Researcher: The target is Tubby C 2 from Corynebacterium, possibly just one domain of it. Its site spans strands and loops, mixing hydrophobic and charged side chains. The binder is a nanobody, numbered sequentially.

Target: MTTVWWRGAALEGTDAAVATVEGATITADGHRITMVSTSPASLRGVDERGQRYLLRKTSLTVARYAAECGGRPYTVRRTRGRCRDIIDARGITVATTNGHLNGELEVTVQGDCASEALVGDLLFITWALTYVDTPTRRLRY

Starting nanobody: QVQLQESGGGLVQAGGSLRLSCAASGSTISNKLMGWYRQAPGKQREFVAISFGDFISYAGSVKGRFTISRDNAKNTVYLQMNSLEPEDTAVYYCNVDTGTREYWGQGTQVTVSA

A model of the two together, with the target as the first chain:
């Protein structure tokens, strides 16, 4: 398991930032994803290869989201408080998140990220979750 | 709601040029994600180009040959296609993402002969 943190506009690992956000664009090695919508009801993005990313609320509250990233579906559901499981199409939890009151989002990746697609998907989903599970970005909407 | 109408397709010899147009109605496009995609017979639809503010990107196979641009006064997006190759033969689709949903045009055929 690897834990990284969204702190402000940087996803920080042990030694260095893994990703940064400038304006609406998430940048990491091999990935550039621009947010098209940051509404908590429907968070949307697109990458440099034209892949579309969606995190959409599927319950009346923010308890359950569905994600679709380049055709890959995920379930993103609250477990307690501001904690979530990110579950892939096989039913495997690939990451968990914990939104903190200081505005940071803790991200724990389950096992190794085996593919560049999963890395991009998690970059989008977890950055989008800062608009749902942190007081700093949720207040914008 | 939003309707997109592509035009400018046709038959062209390899090495030639075409400019595709996508006229939008029902919403302004000036601050929205616009894209061009294409689908050849028997293949999946593939990305060609996108434009969203300063974020502009092209598929590797068309980079340096194709240019996406806009005319906000005409509510229209363009795809300038230069140095066309037979492999560029496809139906070209315009797409808009309004922030809440996507809309697609009906497509325009581009055929590049050897």
């Amino acid at each position: 398991m690897t834990t990284v943190w969204w702190r402000g506009a940087a996803l920080e690992g042990t030694d260095a930032a893994v990703a940064t956000v400038e304006g609406a664009t998430i940048t990491a090695d091999g990935h550039r994803i621009t947010m098209v919508s940051t509404s908590p009801a429907s968070l949307r993005g697109v990458d440099e290869r034209g892949q579309r990313y969606l995190l959409r609320k599927t319950s009346l509250t923010v308890a359950r989201y569905a994600a679709e990233c380049g055709g890959r579906p995920y379930t993103v559901r609250r477990t307690r408080g501001r904690c979530r499981d990110i579950i892939d199409a096989r039913g495997i939890t690939v990451a968990t998140t914990n939104g903190h009151l200081n505005g940071e989002l803790e991200v724990t990746v389950q096992g190794d990220c085996a593919s560049e697609a999963l890395v991009g998907d998690l970059l989008f989903i977890t950055w989008a979750l800062t608009y749902v599970d942190t007081p700093t970005r949720r207040l914008r909407y | 709601q939003v309707q997109l109408q592509e035009s400018g397709g046709g038959l062209v010899q390899a090495g030639g040029s075409l400019r595709l147009s996508c006229a939008a109605s029902g919403s302004t496009i000036s601050n929205k994600l616009m894209g061009w995609y294409r689908q050849a017979p028997g293949k999946q639809r593939e990305f060609v180009a996108i434009s969203f503010g300063d974020f502009i990107s092209y598929a590797g196979s068309v980079k340096g040959r194709f240019t996406i641009s806009r005319d906000n006064a005409k509510n229209t997006v363009y795809l300038q296609m230069n140095s066309l190759e037979p492999e560029d033969t496809a139906v070209y689709y315009c797409n808009v993402d309004t922030g809440t949903r996507e809309y697609w045009g009906q497509g325009t055929q581009v055929t590049v002969s050897a």

Modeller: Every structure and binding outcome here comes from computation, not measurement.

Researcher: What do L to F at position 33, I to V at 50, D to L at 97 and R to T at 101 do together?

Modeller: Predicted binding is sharply reduced, with no reliable pose. Originally, binder L33 rests against target V36, V46 and R52, and CDR3's D97 forms salt bridges with target R44 and R52. Losing that charge may hurt, but no substitution is isolated.

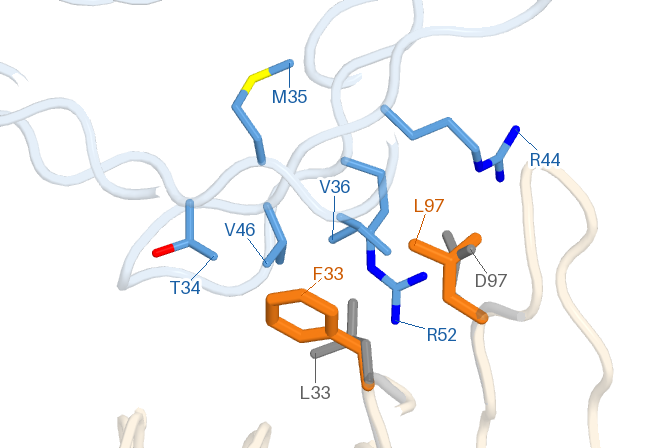
L33F and D97L overlaid on the earlier pose near target V36, R44, V46 and R52, with old side chains gray, new ones orange and target residues blue. Each close-up shows one of several predicted models, with close polar atoms joined by dashes; some don't hold up in repeat predictions, and the text doesn't count them.

Researcher: And L to Y at position 33, I to R at 50, T to Q at 100 and E to W at 102?

Modeller: This set badly underperforms in silico and cannot be placed confidently. Binder I50 touches target V46, while E102 pairs with target R44 and R52. Adding positive charge and removing an acid near arginines could be responsible, as could the extra bulk.

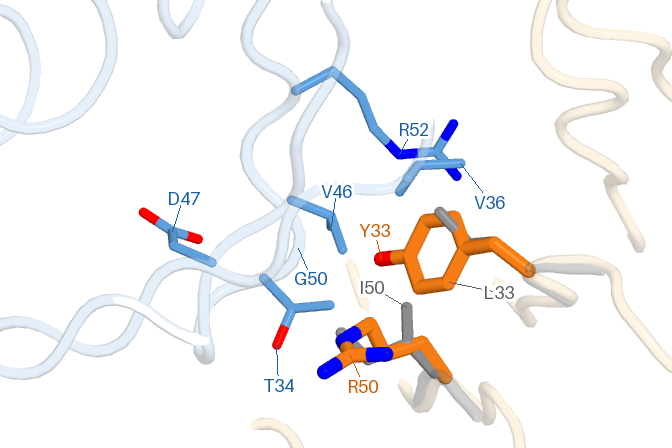
L33Y and I50R overlaid on the earlier pose near target V36, V46 and R52.

Researcher: What about Y to F at position 58?

Modeller: It is predicted to bind better and becomes the template. This CDR2 residue only grazes target E48, with or without its hydroxyl, so the contacts leave the gain unexplained.

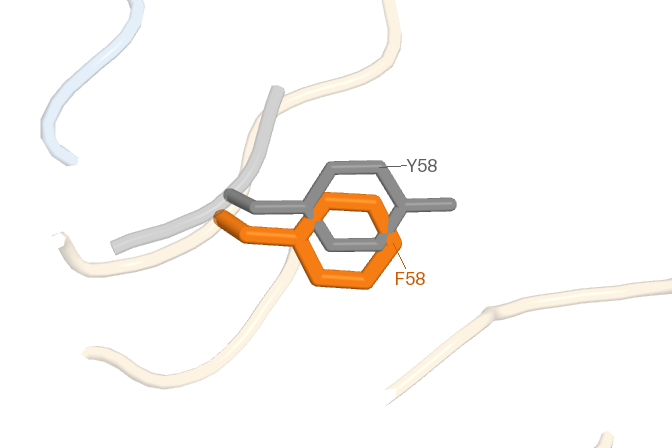
Y58F, with no target residue close enough to draw.

Researcher: D to E at position 97?

Modeller: That is predicted to be very harmful, leaving no dependable pose. The aspartate sits against target V36 while pairing with R44 and R52. Glutamate keeps the charge but reaches farther, suggesting that the acid's placement matters.

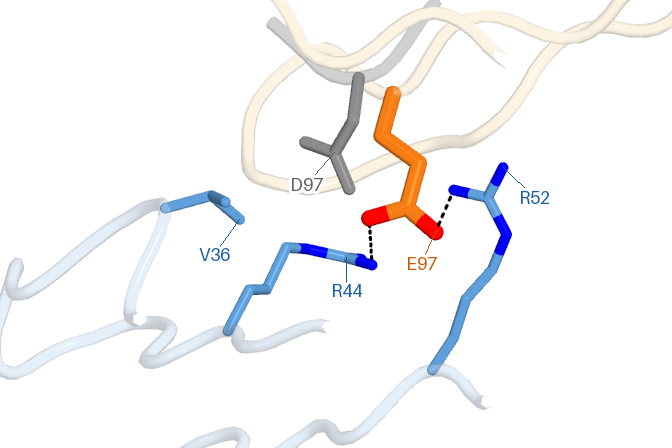
D97E near target V36, R44 and R52.

Researcher: G to D at position 99?

Modeller: Predicted binding is greatly reduced, and the pose becomes uncertain. The glycine's backbone hydrogen-bonds to target S37. Aspartate allows fewer backbone shapes and may not suit CDR3 in this particular sequence.

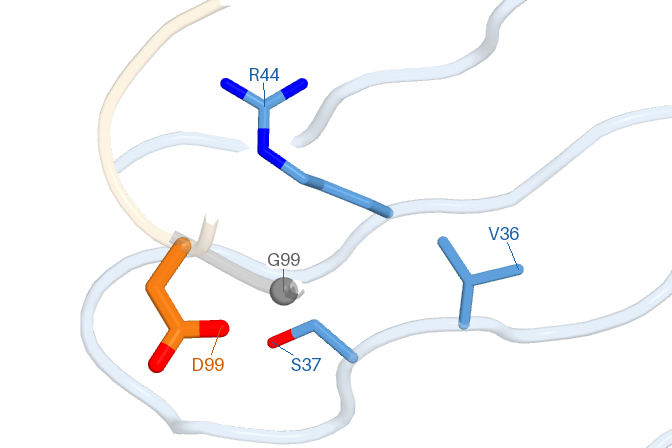
G99D near target V36, S37 and R44.

Researcher: Suppose G to D at position 99 comes with I to H at 50, T to I at 98 and E to Q at 102?

Modeller: The combination outperforms the template in silico and replaces it. Binder H50 keeps isoleucine's contacts with target V46 and G50, and position 98 still has no lasting contact. Position 99's backbone hydrogen bond moves from target S37 to R44. Q102 gives up the salt bridges but lies against target R52 and hydrogen-bonds to it.

Some contacts disappear, including binder L33 with target V36 and binder Y37 with target G50. D99's effect evidently depends on context, perhaps because Q102 removes a nearby negative charge, but no single substitution can take the credit.

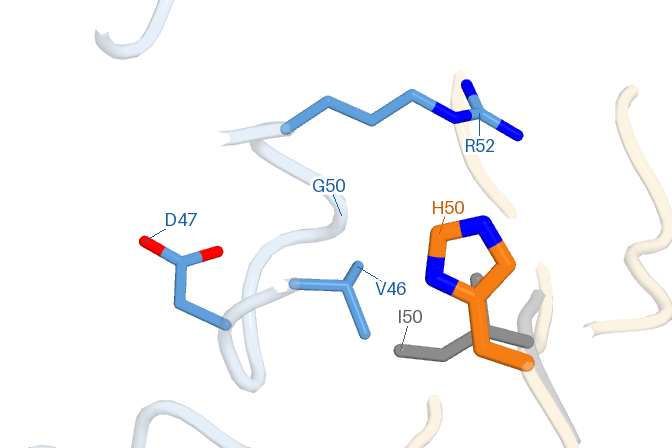
I50H near target V46, G50 and R52.

Researcher: How does F to I at position 55 fare?

Modeller: It is predicted to bind far worse, with no trustworthy placement. The CDR2 phenylalanine covers target R32, T34 and V46. Branched isoleucine is also hydrophobic, but probably cannot replace a broad, flat ring.

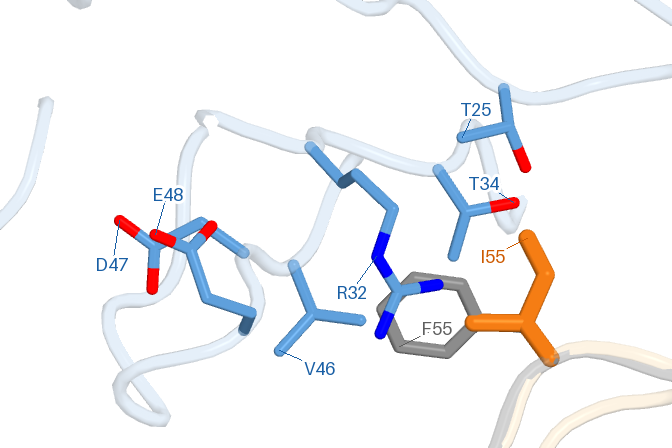
F55I overlaid on the earlier pose near target R32, T34 and V46.

Researcher: T to S at position 28?

Modeller: Predicted binding is essentially unchanged, and the template stays. Neither residue at this CDR1 position consistently touches the target, which fits a methyl group being dispensable.

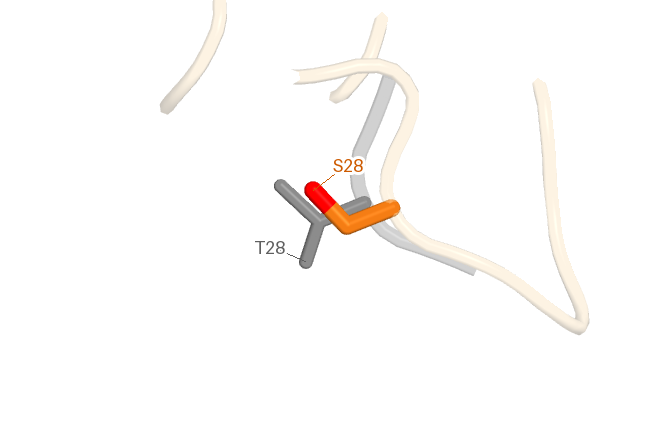
T28S, with no target residue close enough to draw.

Researcher: I to N at position 56?

Modeller: The variant underperforms heavily in silico, without a credible pose. The isoleucine only brushes target R32, so direct contact explains little. Its hydrophobic side chain may support CDR2 beside F55.

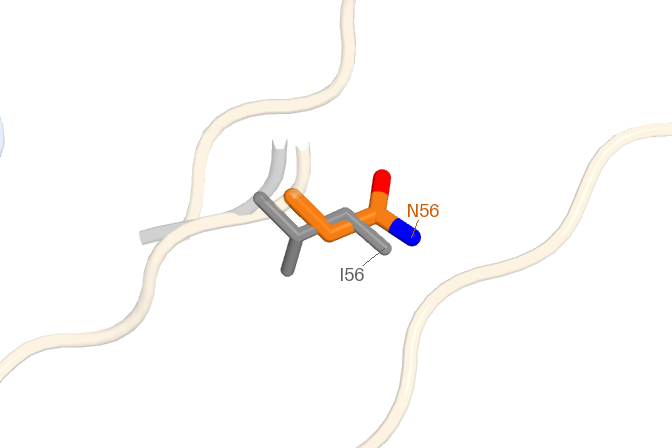
I56N, with no target residue close enough to draw.

Researcher: And I to P at position 56?

Modeller: Proline is also predicted to be very harmful, and the pose is again unresolved. It restricts the backbone and removes the amide hydrogen. Both replacements could be disturbing CDR2's shape.

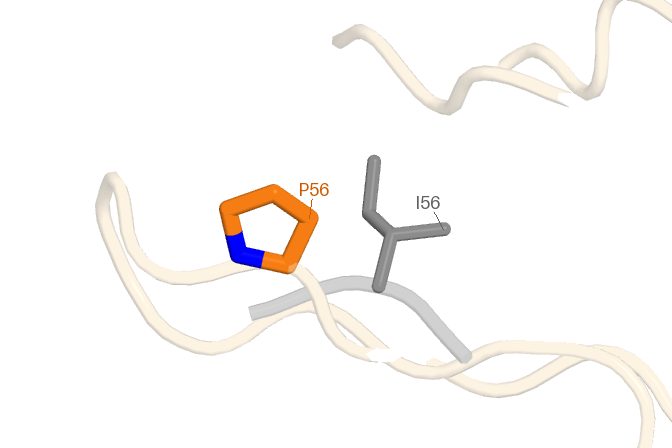
I56P, with no target residue close enough to draw.

Researcher: What of H to Y at position 50, F to V at 52, S to R at 57 and F to Y at 58?

Modeller: Together they are predicted to bind much worse, with no convincing complex. In the template, binder H50 meets target V46 and G50, F52 meets V36, and S57 meets E48. Arginine might seem suited to E48, but reshaping so much of CDR2 may spoil the fit. The individual effects cannot be separated.

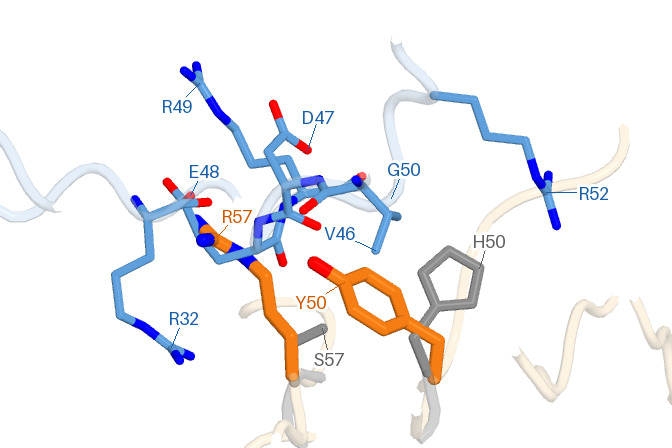
H50Y and S57R overlaid on the earlier pose near target V46, E48 and G50.

Researcher: T to G at position 100?

Modeller: Predicted binding is improved, making this the template. The threonine skims target S42, and the glycine skims R44. Elsewhere, binder L33 regains target V36 and N95 gains a hydrogen bond to target R52, while D99 loses its bond to R44. Glycine's flexibility may let CDR3 settle more comfortably.

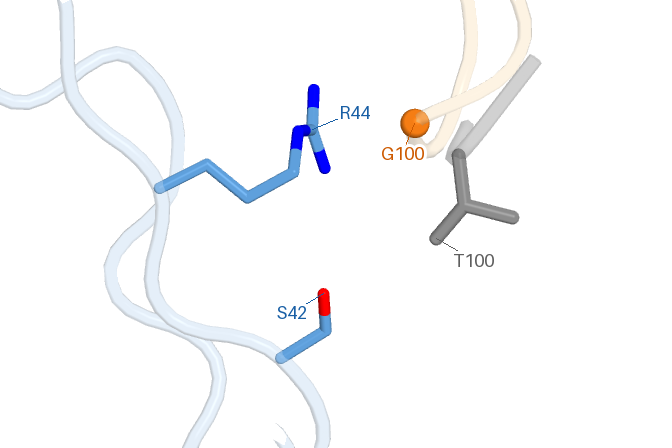
T100G near target S42 and R44.

Researcher: What about H to I at position 50, D to T at 54, I to T at 98 and Q to E at 102?

Modeller: This variant underperforms by a wide margin in silico. Binder I50 retains target V46 and G50, E102 forms a salt bridge with target R52, and positions 54 and 98 make no persistent contact. Binder F55 and S57 gain contacts with target E48, but I56 loses the backbone hydrogen bond it makes to target R32 in this template. That loss, or having E102 alongside D99 again, might contribute. An added salt bridge is no guarantee.

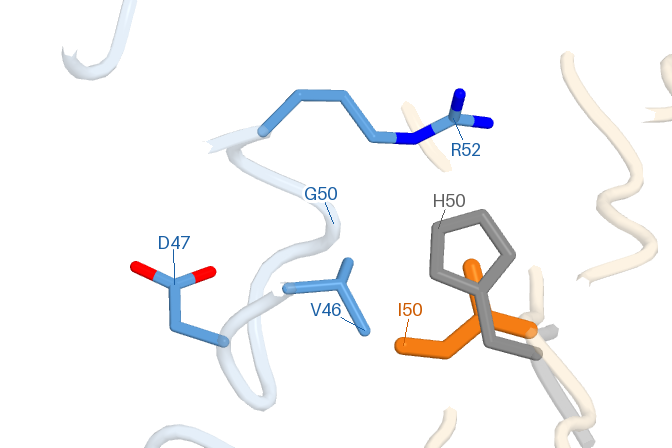
H50I near target V46, G50 and R52.

Researcher: F to L at position 55?

Modeller: Predicted binding is strongly reduced, and no pose is well supported. The ring now spreads over target T25, R32, T34 and D47. Like isoleucine, leucine seems to lack the shape for this patch.

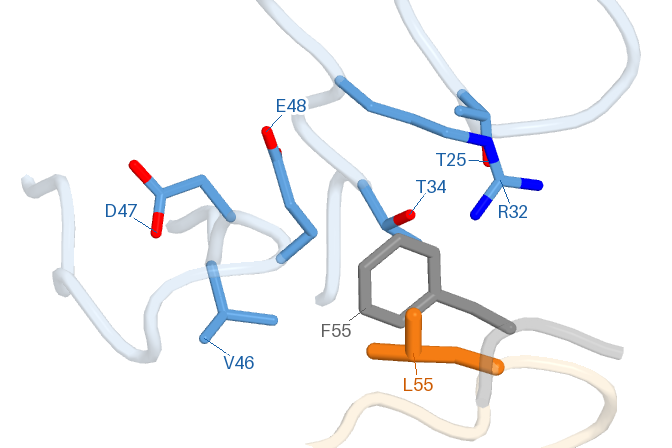
F55L near target T25, R32, T34 and D47.

Researcher: L to D at position 33?

Modeller: It is predicted to be highly harmful, with the placement in doubt. The CDR1 leucine nestles against target V36 and V46. Aspartate would probably bury a charge against those valines, despite the nearby R52.

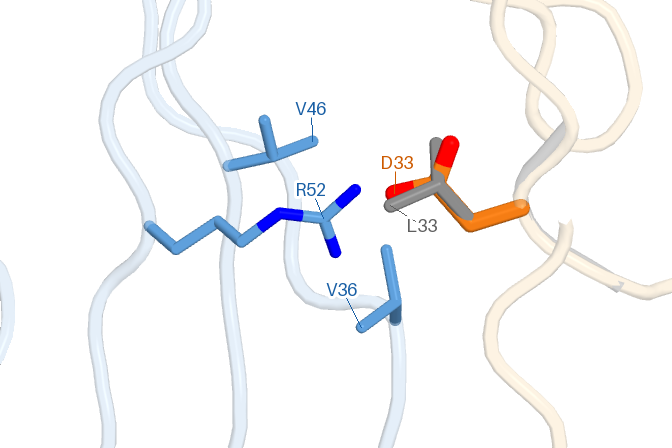
L33D overlaid on the earlier pose near target V36, V46 and R52.

Researcher: N to H at position 95?

Modeller: This is predicted to bind far worse and yields no reliable arrangement. The asparagine, at the base of CDR3, hydrogen-bonds to target R52. Histidine can accept hydrogen bonds too, but its ring may be too bulky here.

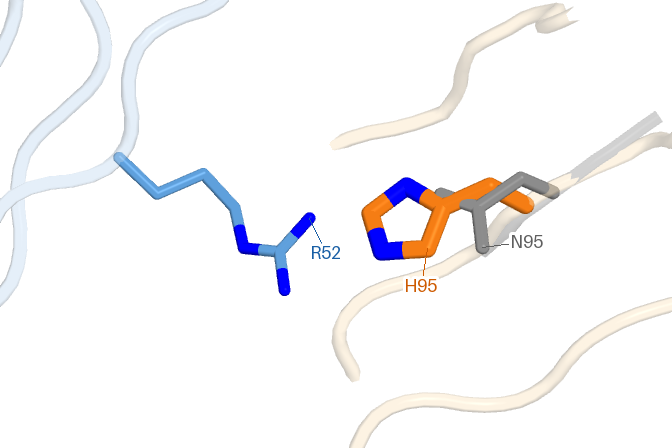
N95H beside target R52.

Researcher: F to R at position 52?

Modeller: It underperforms severely in silico, lacking a dependable pose. Binder F52 lies against target V36, and a flexible, charged arginine is probably a poor partner for valine.

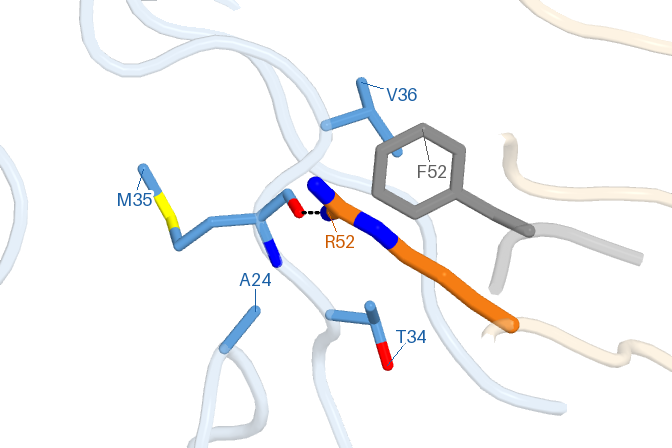
F52R near target T34, M35 and V36.

Researcher: F to Y at position 55?

Modeller: Predicted binding is much reduced. Tyrosine keeps target T34, picks up V46 and hydrogen-bonds to the backbone of D47, but leaves T25 and R32. Binder I56 also loses its backbone bond to target R32. Accommodating the hydroxyl may shift the ring at too great a cost.

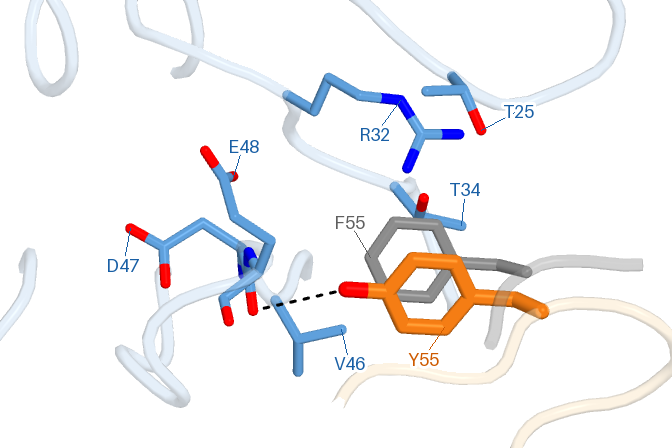
F55Y near target T25, R32, T34, V46 and D47.

Researcher: Which design is best overall?

Modeller: The one carrying I to H at position 50, Y to F at 58, T to I at 98, G to D at 99, T to G at 100 and E to Q at 102. It has a confident modelled interface and is predicted to bind far better than the start.

Final nanobody: QVQLQESGGGLVQAGGSLRLSCAASGSTISNKLMGWYRQAPGKQREFVAHSFGDFISFAGSVKGRFTISRDNAKNTVYLQMNSLEPEDTAVYYCNVDIDGRQYWGQGTQVTVSA

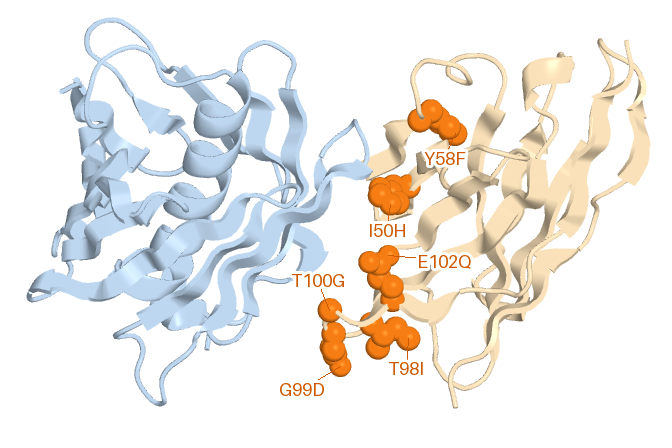
The final complex, with the target pale blue, the binder pale orange and side chains that differ from the start as orange spheres.

Researcher: What does this target want from a binder?

Modeller: The predictions favor hydrophobic cover for target V36 and V46, supplied by binder L33 and F52, with H50 alongside. They favor phenylalanine at 55, over target T25, R32, T34 and D47, and isoleucine at 56, whose backbone bonds to R32. Binder F47 covers target R49 and G50, though it is never varied.

The target's arginines appear to want precisely placed polar partners: binder D97 pairs with R44 and R52, while Y37, N95 and Q102 hydrogen-bond to R52. At the interface's edge, phenylalanine at 58 and glycine at 100 are predicted to be helpful.

The predictions argue against charges at binder positions 33 and 52, larger side chains at 95 and 97, aliphatic residues or tyrosine at 55, asparagine or proline at 56, and introducing aspartate at 99 on its own.